# Nanobody design against a bacterial PqqD family protein

The target is a PqqD family protein from bacteria: MNASTGQLDIKFEKNPSVVTRKVAGETILVPITKSIGNEPCLYTLDDTATFLWERLDGQRTGRDLVNELALSYEVGQEQAVTDVQAFLEQLKSVELVRSL

The starting nanobody, numbered sequentially along its chain: QVQLVESGGGLVQAGGSLRLSCAASGYISSDYVMGWFRQAPGKEREGVAAMGSIPFFTLYADSVKGRFTISRDKGKNTVYLQMDSLKPEDTATYYCAAMLLRDLDTGAGQWGQGTQVTVSS

The predicted pose of the binder on its target:
């Protein structure tokens, strides 16, 4: 049931195959192997996702990400947990992020 | 199950704009993204744009990035595709779809009936 519960204790890093670009204040991820339908695709991150992406360094755990998000964006702890878990699970499902 | 209904298609001159809407009736899981695919006669269906219900990111096909913008109403199951700087090669049937993020490459999910977009030169 709680497949994502252990994420808070796990360290995460960016998949090395993903290229990060900053264009006009937007963070864009360019995965070499991912597409939408039969088209190569680009992921444009919002501010929250950019904040988390920049902290995926192989040293921070999911819990570290939650604490930093809650502090920087003045959101409640429960909301920060929800956002970080959703972020990690979604990006892991398409191999932009990997767990250590 | 969800029913997806597209609207906003039509005929437009090259360089013009159209806005597509997709209304979903029924429940859409928070794990799903909603997005747009298109298919021209004699060609394979291709992805256009997608975004999740928790909008950390927006995906665009390279061919439309900078010209098309996907958006959604907060708290509603409606997504929009704003199409600017339209070209004749954008002519296609546009389909709204809802699916898991990992299924975007295969297109396994729920699909609307499609709306025709025709761009004349």
């Amino acid at each position: 049931m709680n497949a994502s519960t252990g994420q808070l204790d796990i360290k995460f890093e960016k998949n090395p195959s993903v290229v990060t670009r900053k264009v006009a204040g937007e963070t864009i991820l360019v995965p070499i192997t991912k597409s939408i339908g039969n088209e190569p695709c680009l992921y444009t991150l919002d501010d929250t996702a950019t904040f988390l992406w920049e902290r995926l360094d192989g040293q921070r755990t999911g819990r570290d990400l939650v604490n930093e998000l809650a502090l920087s964006y003045e959101v409640g702890q429960e909301q920060a947990v929800t956002d970080v878990q959703a972020f990690l699970e979604q990006l892991k499902s398409v191999e932009l992020v990997r767990s250590l | 199950q969800v029913q997806l209904v597209e609207s906003g298609g039509g005929l437009v001159q090259a360089g013009g704009s159209l806005r597509l809407s997709c209304a979903a009736s029924g429940y859409i899981s928070s794990d799903y993204v909603m997005g747009w695919f298109r298919q021209a006669p004699g060609k394979e269906r291709e992805g256009v744009a997608a975004m999740g219900s928790i909008p950390f990111f927006t995906l665009y096909a390279d061919s439309v990035k900078g010209r098309f913008t996907i958006s959604r109403d907060k708290g509603k199951n409606t997504v929009y595709l704003q199409m600017d700087s339209l070209k004749p090669e954008d002519t296609a049937t546009y389909y709204c779809a809802a699916m898991l993020l990992r299924d975007l490459d295969t297109g396994a999910g729920q699909w609307g009936q499609g709306t025709q977009v025709t761009v004349s030169s």

All structures and binding effects described here are computed, not observed in experiments.

1. What does L104->V, in the binder's CDR3, do to predicted affinity? It is higher, and this variant becomes the parent, the design on which further replacements are made. Both leucine and valine form a backbone hydrogen bond with target G37, while binder F57 loses its packing against target L45. A smaller side chain may fit more easily beside this target loop, but the contacts do not explain the gain.

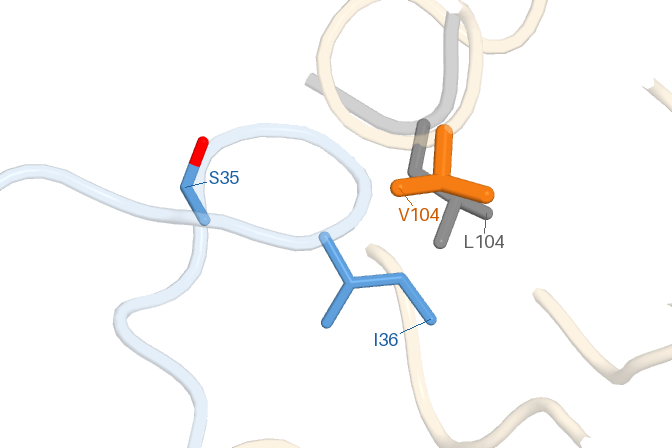
L104->V beside target S35 and I36, with the old side chain in gray, the new one in orange and target residues in blue. Dashes in these pictures mark polar contacts in a single prediction; some don't hold up in repeat predictions, and the text doesn't count them.

2. How does the binder fare with D31->Q in CDR1 plus R102->S and V104->L in CDR3? It ranks far worse, and the parent stays. In the parent, D31 has no steady contact, R102 rests against target S93, and V104 bonds to the backbone of target G37. The variant cannot be placed reliably on the target. Undoing the valine replacement and shortening R102 may both contribute, but their effects cannot be separated.

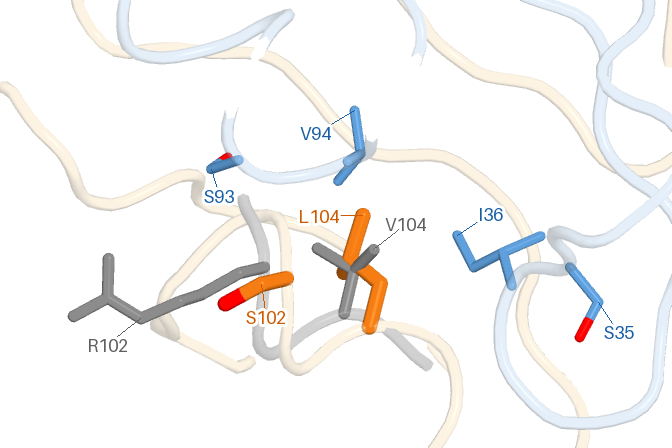
V104->L and R102->S with target S35, I36, S93 and V94.

3. What follows from combining S53->V and T58->A in CDR2 with D105->S in CDR3? Predicted binding is improved, and all three pass into the new parent. Binder position 53 has no steady contact before or after. A58 keeps the backbone hydrogen bond to target T44, so that bond does not need threonine's side chain. S105 brushes target S35, G37 and N38 as aspartate does, and now I36 too, while binder F57 regains target L45. No single replacement can be given the credit.

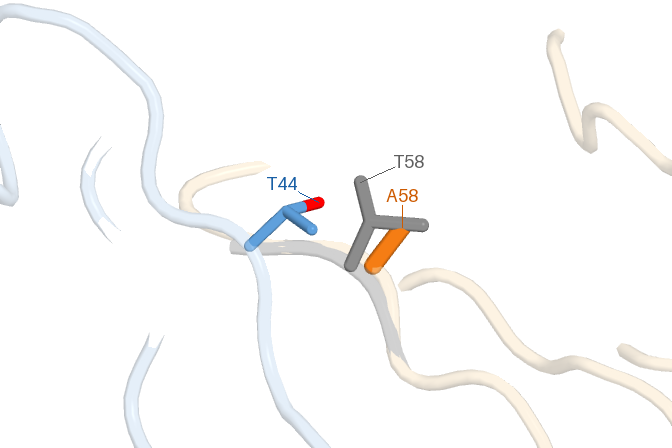
T58->A next to target T44.

4. Suppose CDR2 takes A50->G, P55->R and A58->P together: what is the predicted effect? It is strongly negative, and none is kept. The parent's A50 and P55 only graze target I36 and D46, respectively, whereas A58 pairs with the backbone of target T44. The variant has no dependable bound structure. Proline lacks an amide hydrogen and could disrupt pairing with that target strand, making it a plausible but unproven cause.

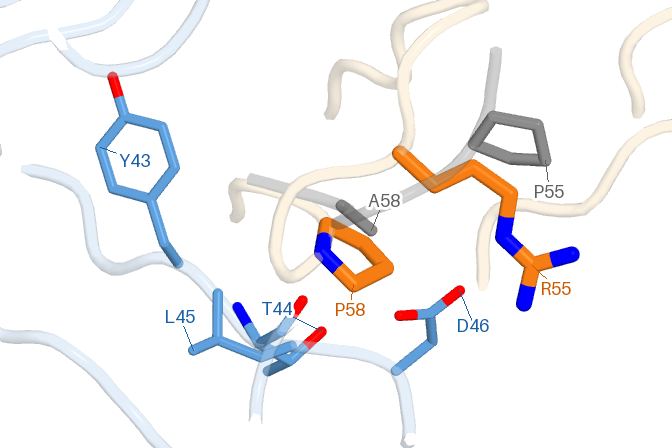
P55->R and A58->P, laid onto the parent's pose, with target Y43, T44, L45 and D46.

5. Where does V104->M in CDR3 rank against the parent? It ranks worse, so valine stays. Methionine keeps the backbone bond to target G37 and adds packing against target I36, but binder framework residue F37 loses its contact with target G37. The longer side chain may disturb how this part of the target sits against the framework, which would agree with valine's advantage over leucine.

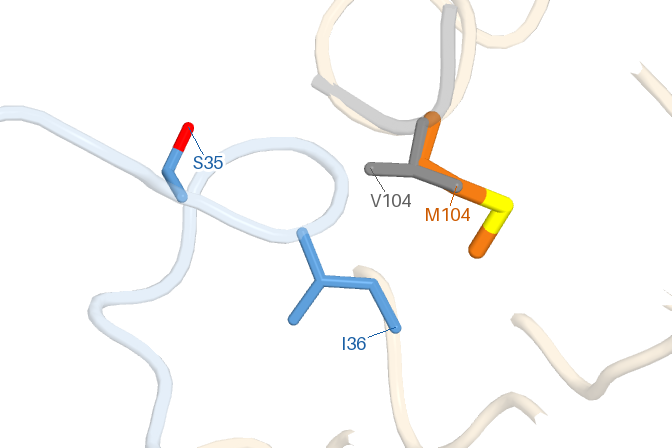
V104->M beside target S35 and I36.

6. How does predicted binding respond to L59->F in CDR2? It is greatly reduced, and leucine is retained. In the parent, L59 lies against target I36 and Y43; with phenylalanine, no convincing complex emerges. Both side chains are hydrophobic, so the likely issue is shape: a broad, rigid ring may not fit the space that leucine occupies.

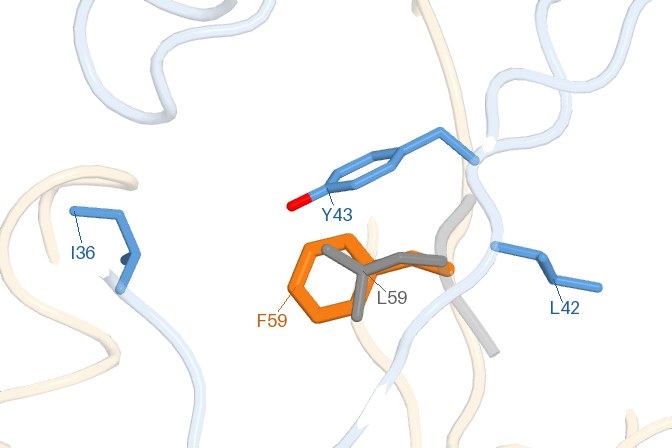
L59->F with target I36, L42 and Y43.

7. What happens with P55->G in CDR2? Predicted affinity is higher, making this variant the parent. Glycine, like proline, makes only glancing contact with target D46. The neighboring binder residue F56, however, gains a further hydrogen bond from its backbone to D46, while binder F57 loses contact with target L45. Removing proline's ring probably frees the loop to align its backbone better with the target.

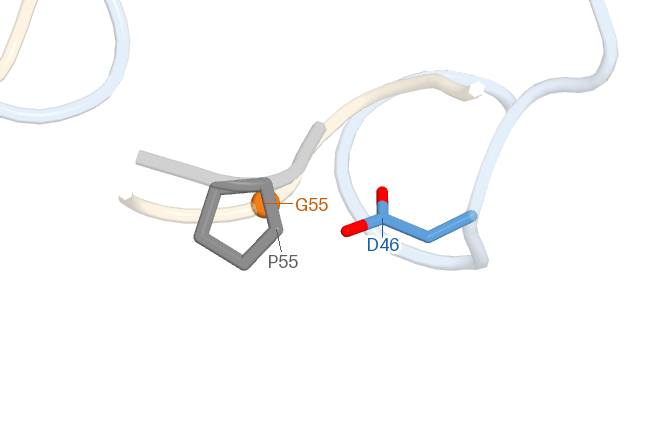
P55->G near target D46.

8. How does a variant with G55->L and L59->V in CDR2 and S105->L in CDR3 compare? It ranks far worse and is set aside. The parent's G55 lightly touches target D46, L59 packs against target Y43, and S105 skims target S35 and G37. The variant's placement is too uncertain to assign new contacts. Lost flexibility at 55, shorter reach at 59 and added bulk at 105 are all possible causes.

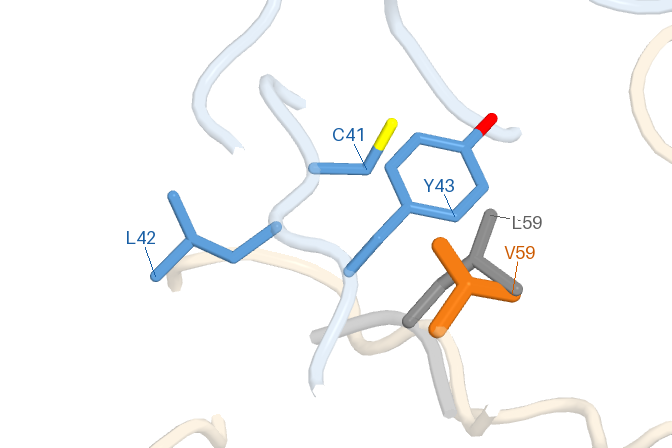
L59->V with target C41, L42 and Y43.

9. Does S29->D in CDR1 alter predicted binding? It is essentially unchanged, and the parent keeps serine. Neither residue makes a lasting contact with the target, so the added negative charge presumably has no close partner there to attract or repel.

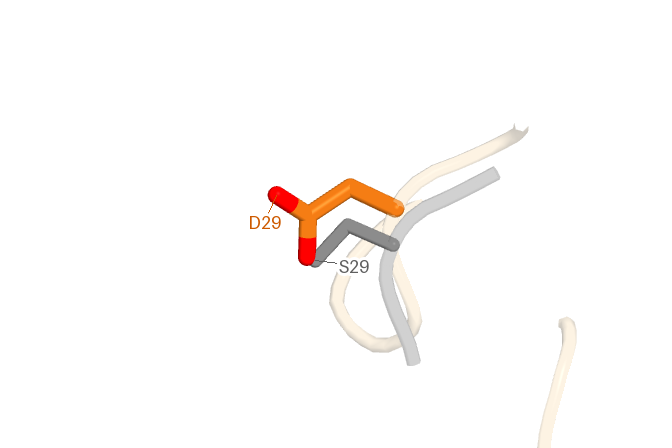
S29->D, with no target residue close enough to be drawn.

10. What is the predicted effect of D31->R in CDR1 with F56->W and L59->E in CDR2? It is strongly negative, so the parent stands. Binder D31 only grazes target Q90, but F56 nestles among target T48, A49, D83, A86 and F87 while its backbone bonds to D46, and binder L59 meets target Y43. No reliable arrangement is found for the variant. Tryptophan may overfill the site on the target's helices, and glutamate puts a charge at a hydrophobic contact, though neither is tested alone.

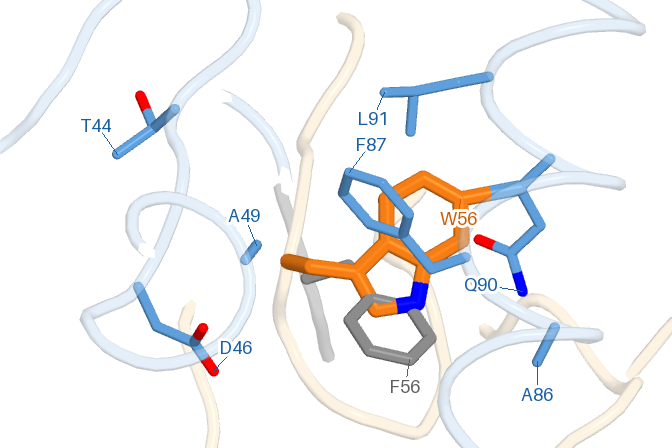
F56->W among target T44, D46, A49, A86, F87, Q90 and L91.

11. How does I28->L in CDR1 rank? It ranks about level with the parent and is not carried forward. Neither isomer holds a steady contact with the target. Elsewhere, binder V104 gains packing against target I36, and binder S105 gains a backbone hydrogen bond with target G37. Extra contacts in a modelled structure therefore need not mean higher predicted affinity.

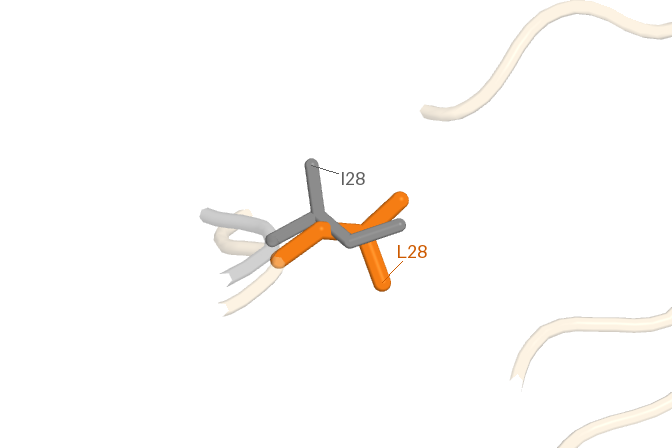
I28->L, with no target residue near enough to appear.

12. What becomes of predicted affinity with F57->S in CDR2? It is much lower, and phenylalanine stays. The parent's ring lies against target Y43, Q90 and L91, bridging a strand and a helix. With serine, the binder has no trustworthy position on the target. A small polar side chain probably cannot cover this largely hydrophobic patch, and here the loss traces to a single replacement.

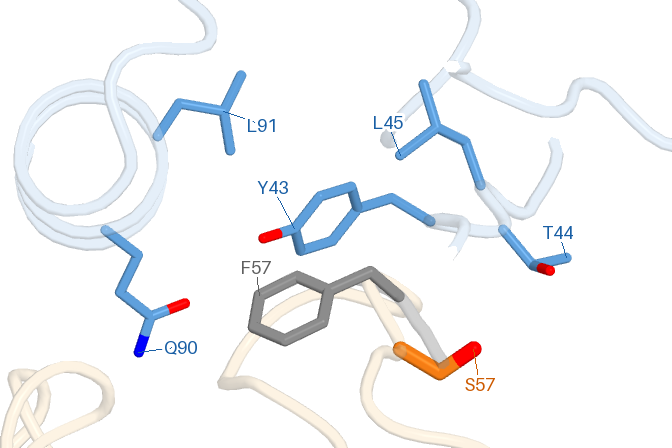
F57->S with target Y43, T44, L45, Q90 and L91.

13. What comes of one replacement in each CDR, namely S29->D, G52->P and M99->I? Predicted binding is about the same, and the parent is retained. Binder positions 29 and 99 have no steady target contact in either form. P52 adds packing against target Q90, and the backbone of binder I54 gains a hydrogen bond to that residue. Binder F57 and K65 also pick up target L45 and T44, respectively. The contacts do not reveal why these additions bring no net gain.

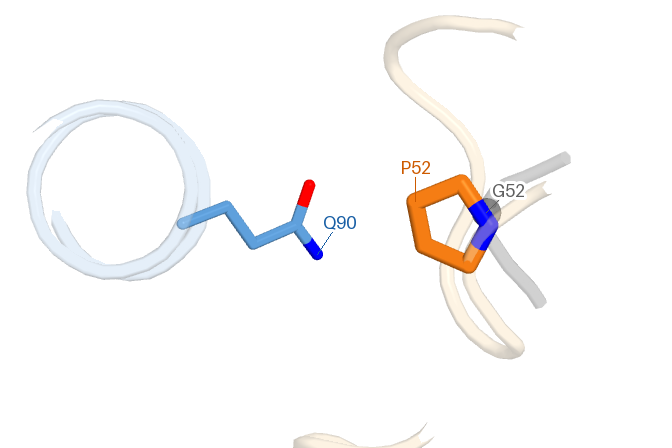
G52->P beside target Q90.

14. How does the binder fare with A58->Y in CDR2? It ranks far worse, so alanine remains. Tyrosine preserves the backbone bond to target T44 and also packs against that residue. Yet binder F37 loses target I36 and G37, and binder E46 loses target E39. Making room for a larger side chain may shift the binder, trading framework contacts for a local one.

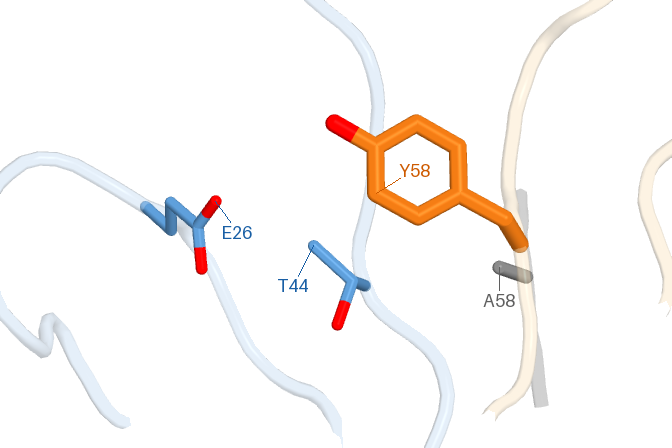
A58->Y with target E26 and T44.

15. What does L101->I in CDR3 do? The predicted effect is neutral, and the parent keeps leucine. Both side chains rest against target Q90 and V94. Around them, target Q90 gains a hydrogen bond from the backbone of binder S30 and packs with binder F56 instead of F57, while binder V104 reaches target I36. This helix surface appears to accept either branching pattern in a hydrophobic residue of this size.

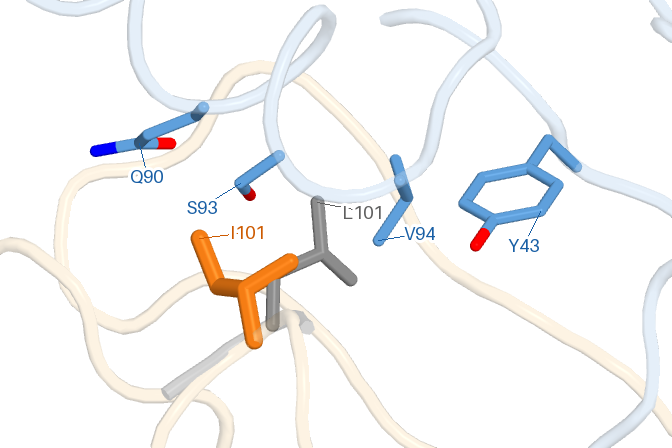
L101->I with target Y43, Q90, S93 and V94.

16. What results from S30->D in CDR1, L59->I in CDR2 and V104->F in CDR3? Predicted binding is reduced, and the variant is dropped. Binder position 30 loses its light touch on target Q90, while I59 keeps target Y43 and adds I36 and C41. F104 presses against target I36 but gives up the backbone bond to G37. In the framework, F37 loses target I36 and G37, and G47 loses its backbone bond to target I36. The pattern resembles that of methionine at 104 and suggests crowding, although the other replacements may contribute.

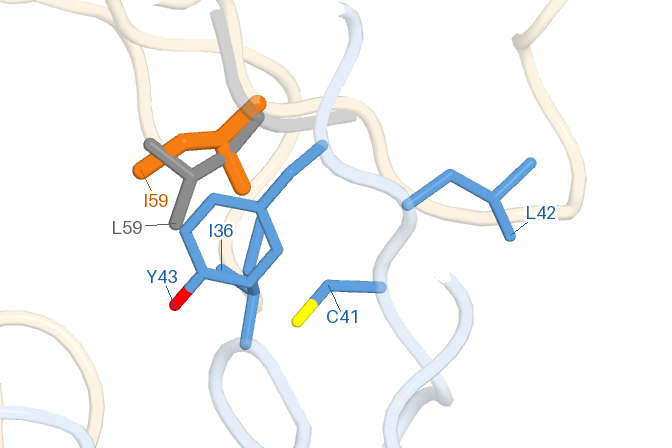
L59->I with target I36, C41, L42 and Y43.

17. How does A58->I in CDR2 affect predicted affinity? It is far lower, and alanine is kept. The backbone bond to target T44 survives, but nearby binder Y60 no longer packs against target L42 and T44. As with tyrosine, a larger side chain at 58 seems to interfere with other contacts even while the backbone pairing holds.

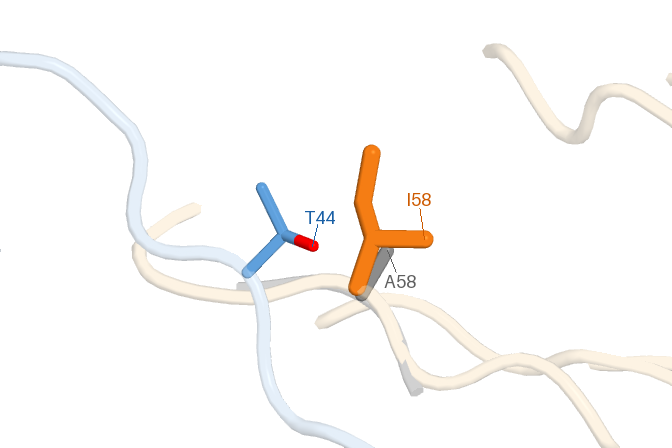
A58->I next to target T44.

The best design overall is variant 7, which ranks far better than the starting nanobody and has a confidently predicted interface. It carries S53->V, P55->G, T58->A, L104->V and D105->S.

Its sequence is: QVQLVESGGGLVQAGGSLRLSCAASGYISSDYVMGWFRQAPGKEREGVAAMGVIGFFALYADSVKGRFTISRDKGKNTVYLQMDSLKPEDTATYYCAAMLLRDVSTGAGQWGQGTQVTVSS

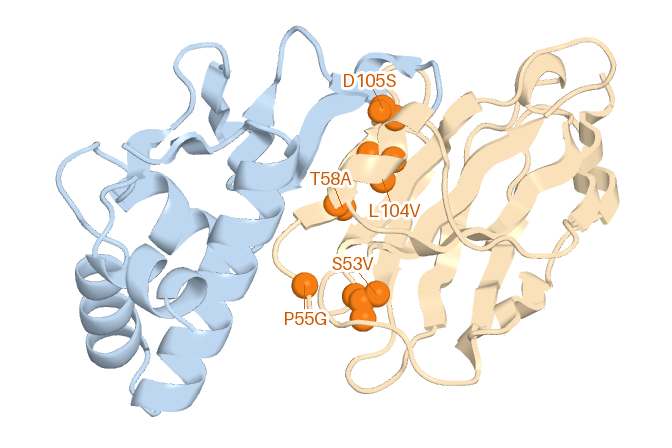
The final complex, with the target in pale blue, the binder in pale orange and the side chains that differ from the start as orange spheres.

Against this target, the predictions favor a binder that pairs its backbone along the stretch from target P40 to D46. Binder F56, A58, Y60 and D62 bond to target D46, T44, L42 and P40, respectively. Hydrophobic side chains accompany that pairing: phenylalanine at 56 against the helices, phenylalanine at 57 across target Y43, Q90 and L91, leucine at 59 on target Y43, and leucine or isoleucine at 101 on target Q90 and V94.

Small residues are favored beside these anchors, with flexible glycine at 55, alanine at 58 and compact valine at 104. The binder's framework also carries part of the modelled interface: F37 and G47 hold the target around I36 and G37, E44 bonds to target N38, and K65 forms a salt bridge with target E26. These framework residues are never varied, so their best side chains remain unknown.

The predictions disfavor bulk at binder position 58, longer side chains at 104, serine at 57 and phenylalanine at 59. Proline at 58, tryptophan at 56 and a charge at 59 are also suspect, though they appear only in combinations. The replacements at 28 and 29 make little difference, and a new local contact is best avoided when it costs the framework its hold on the target.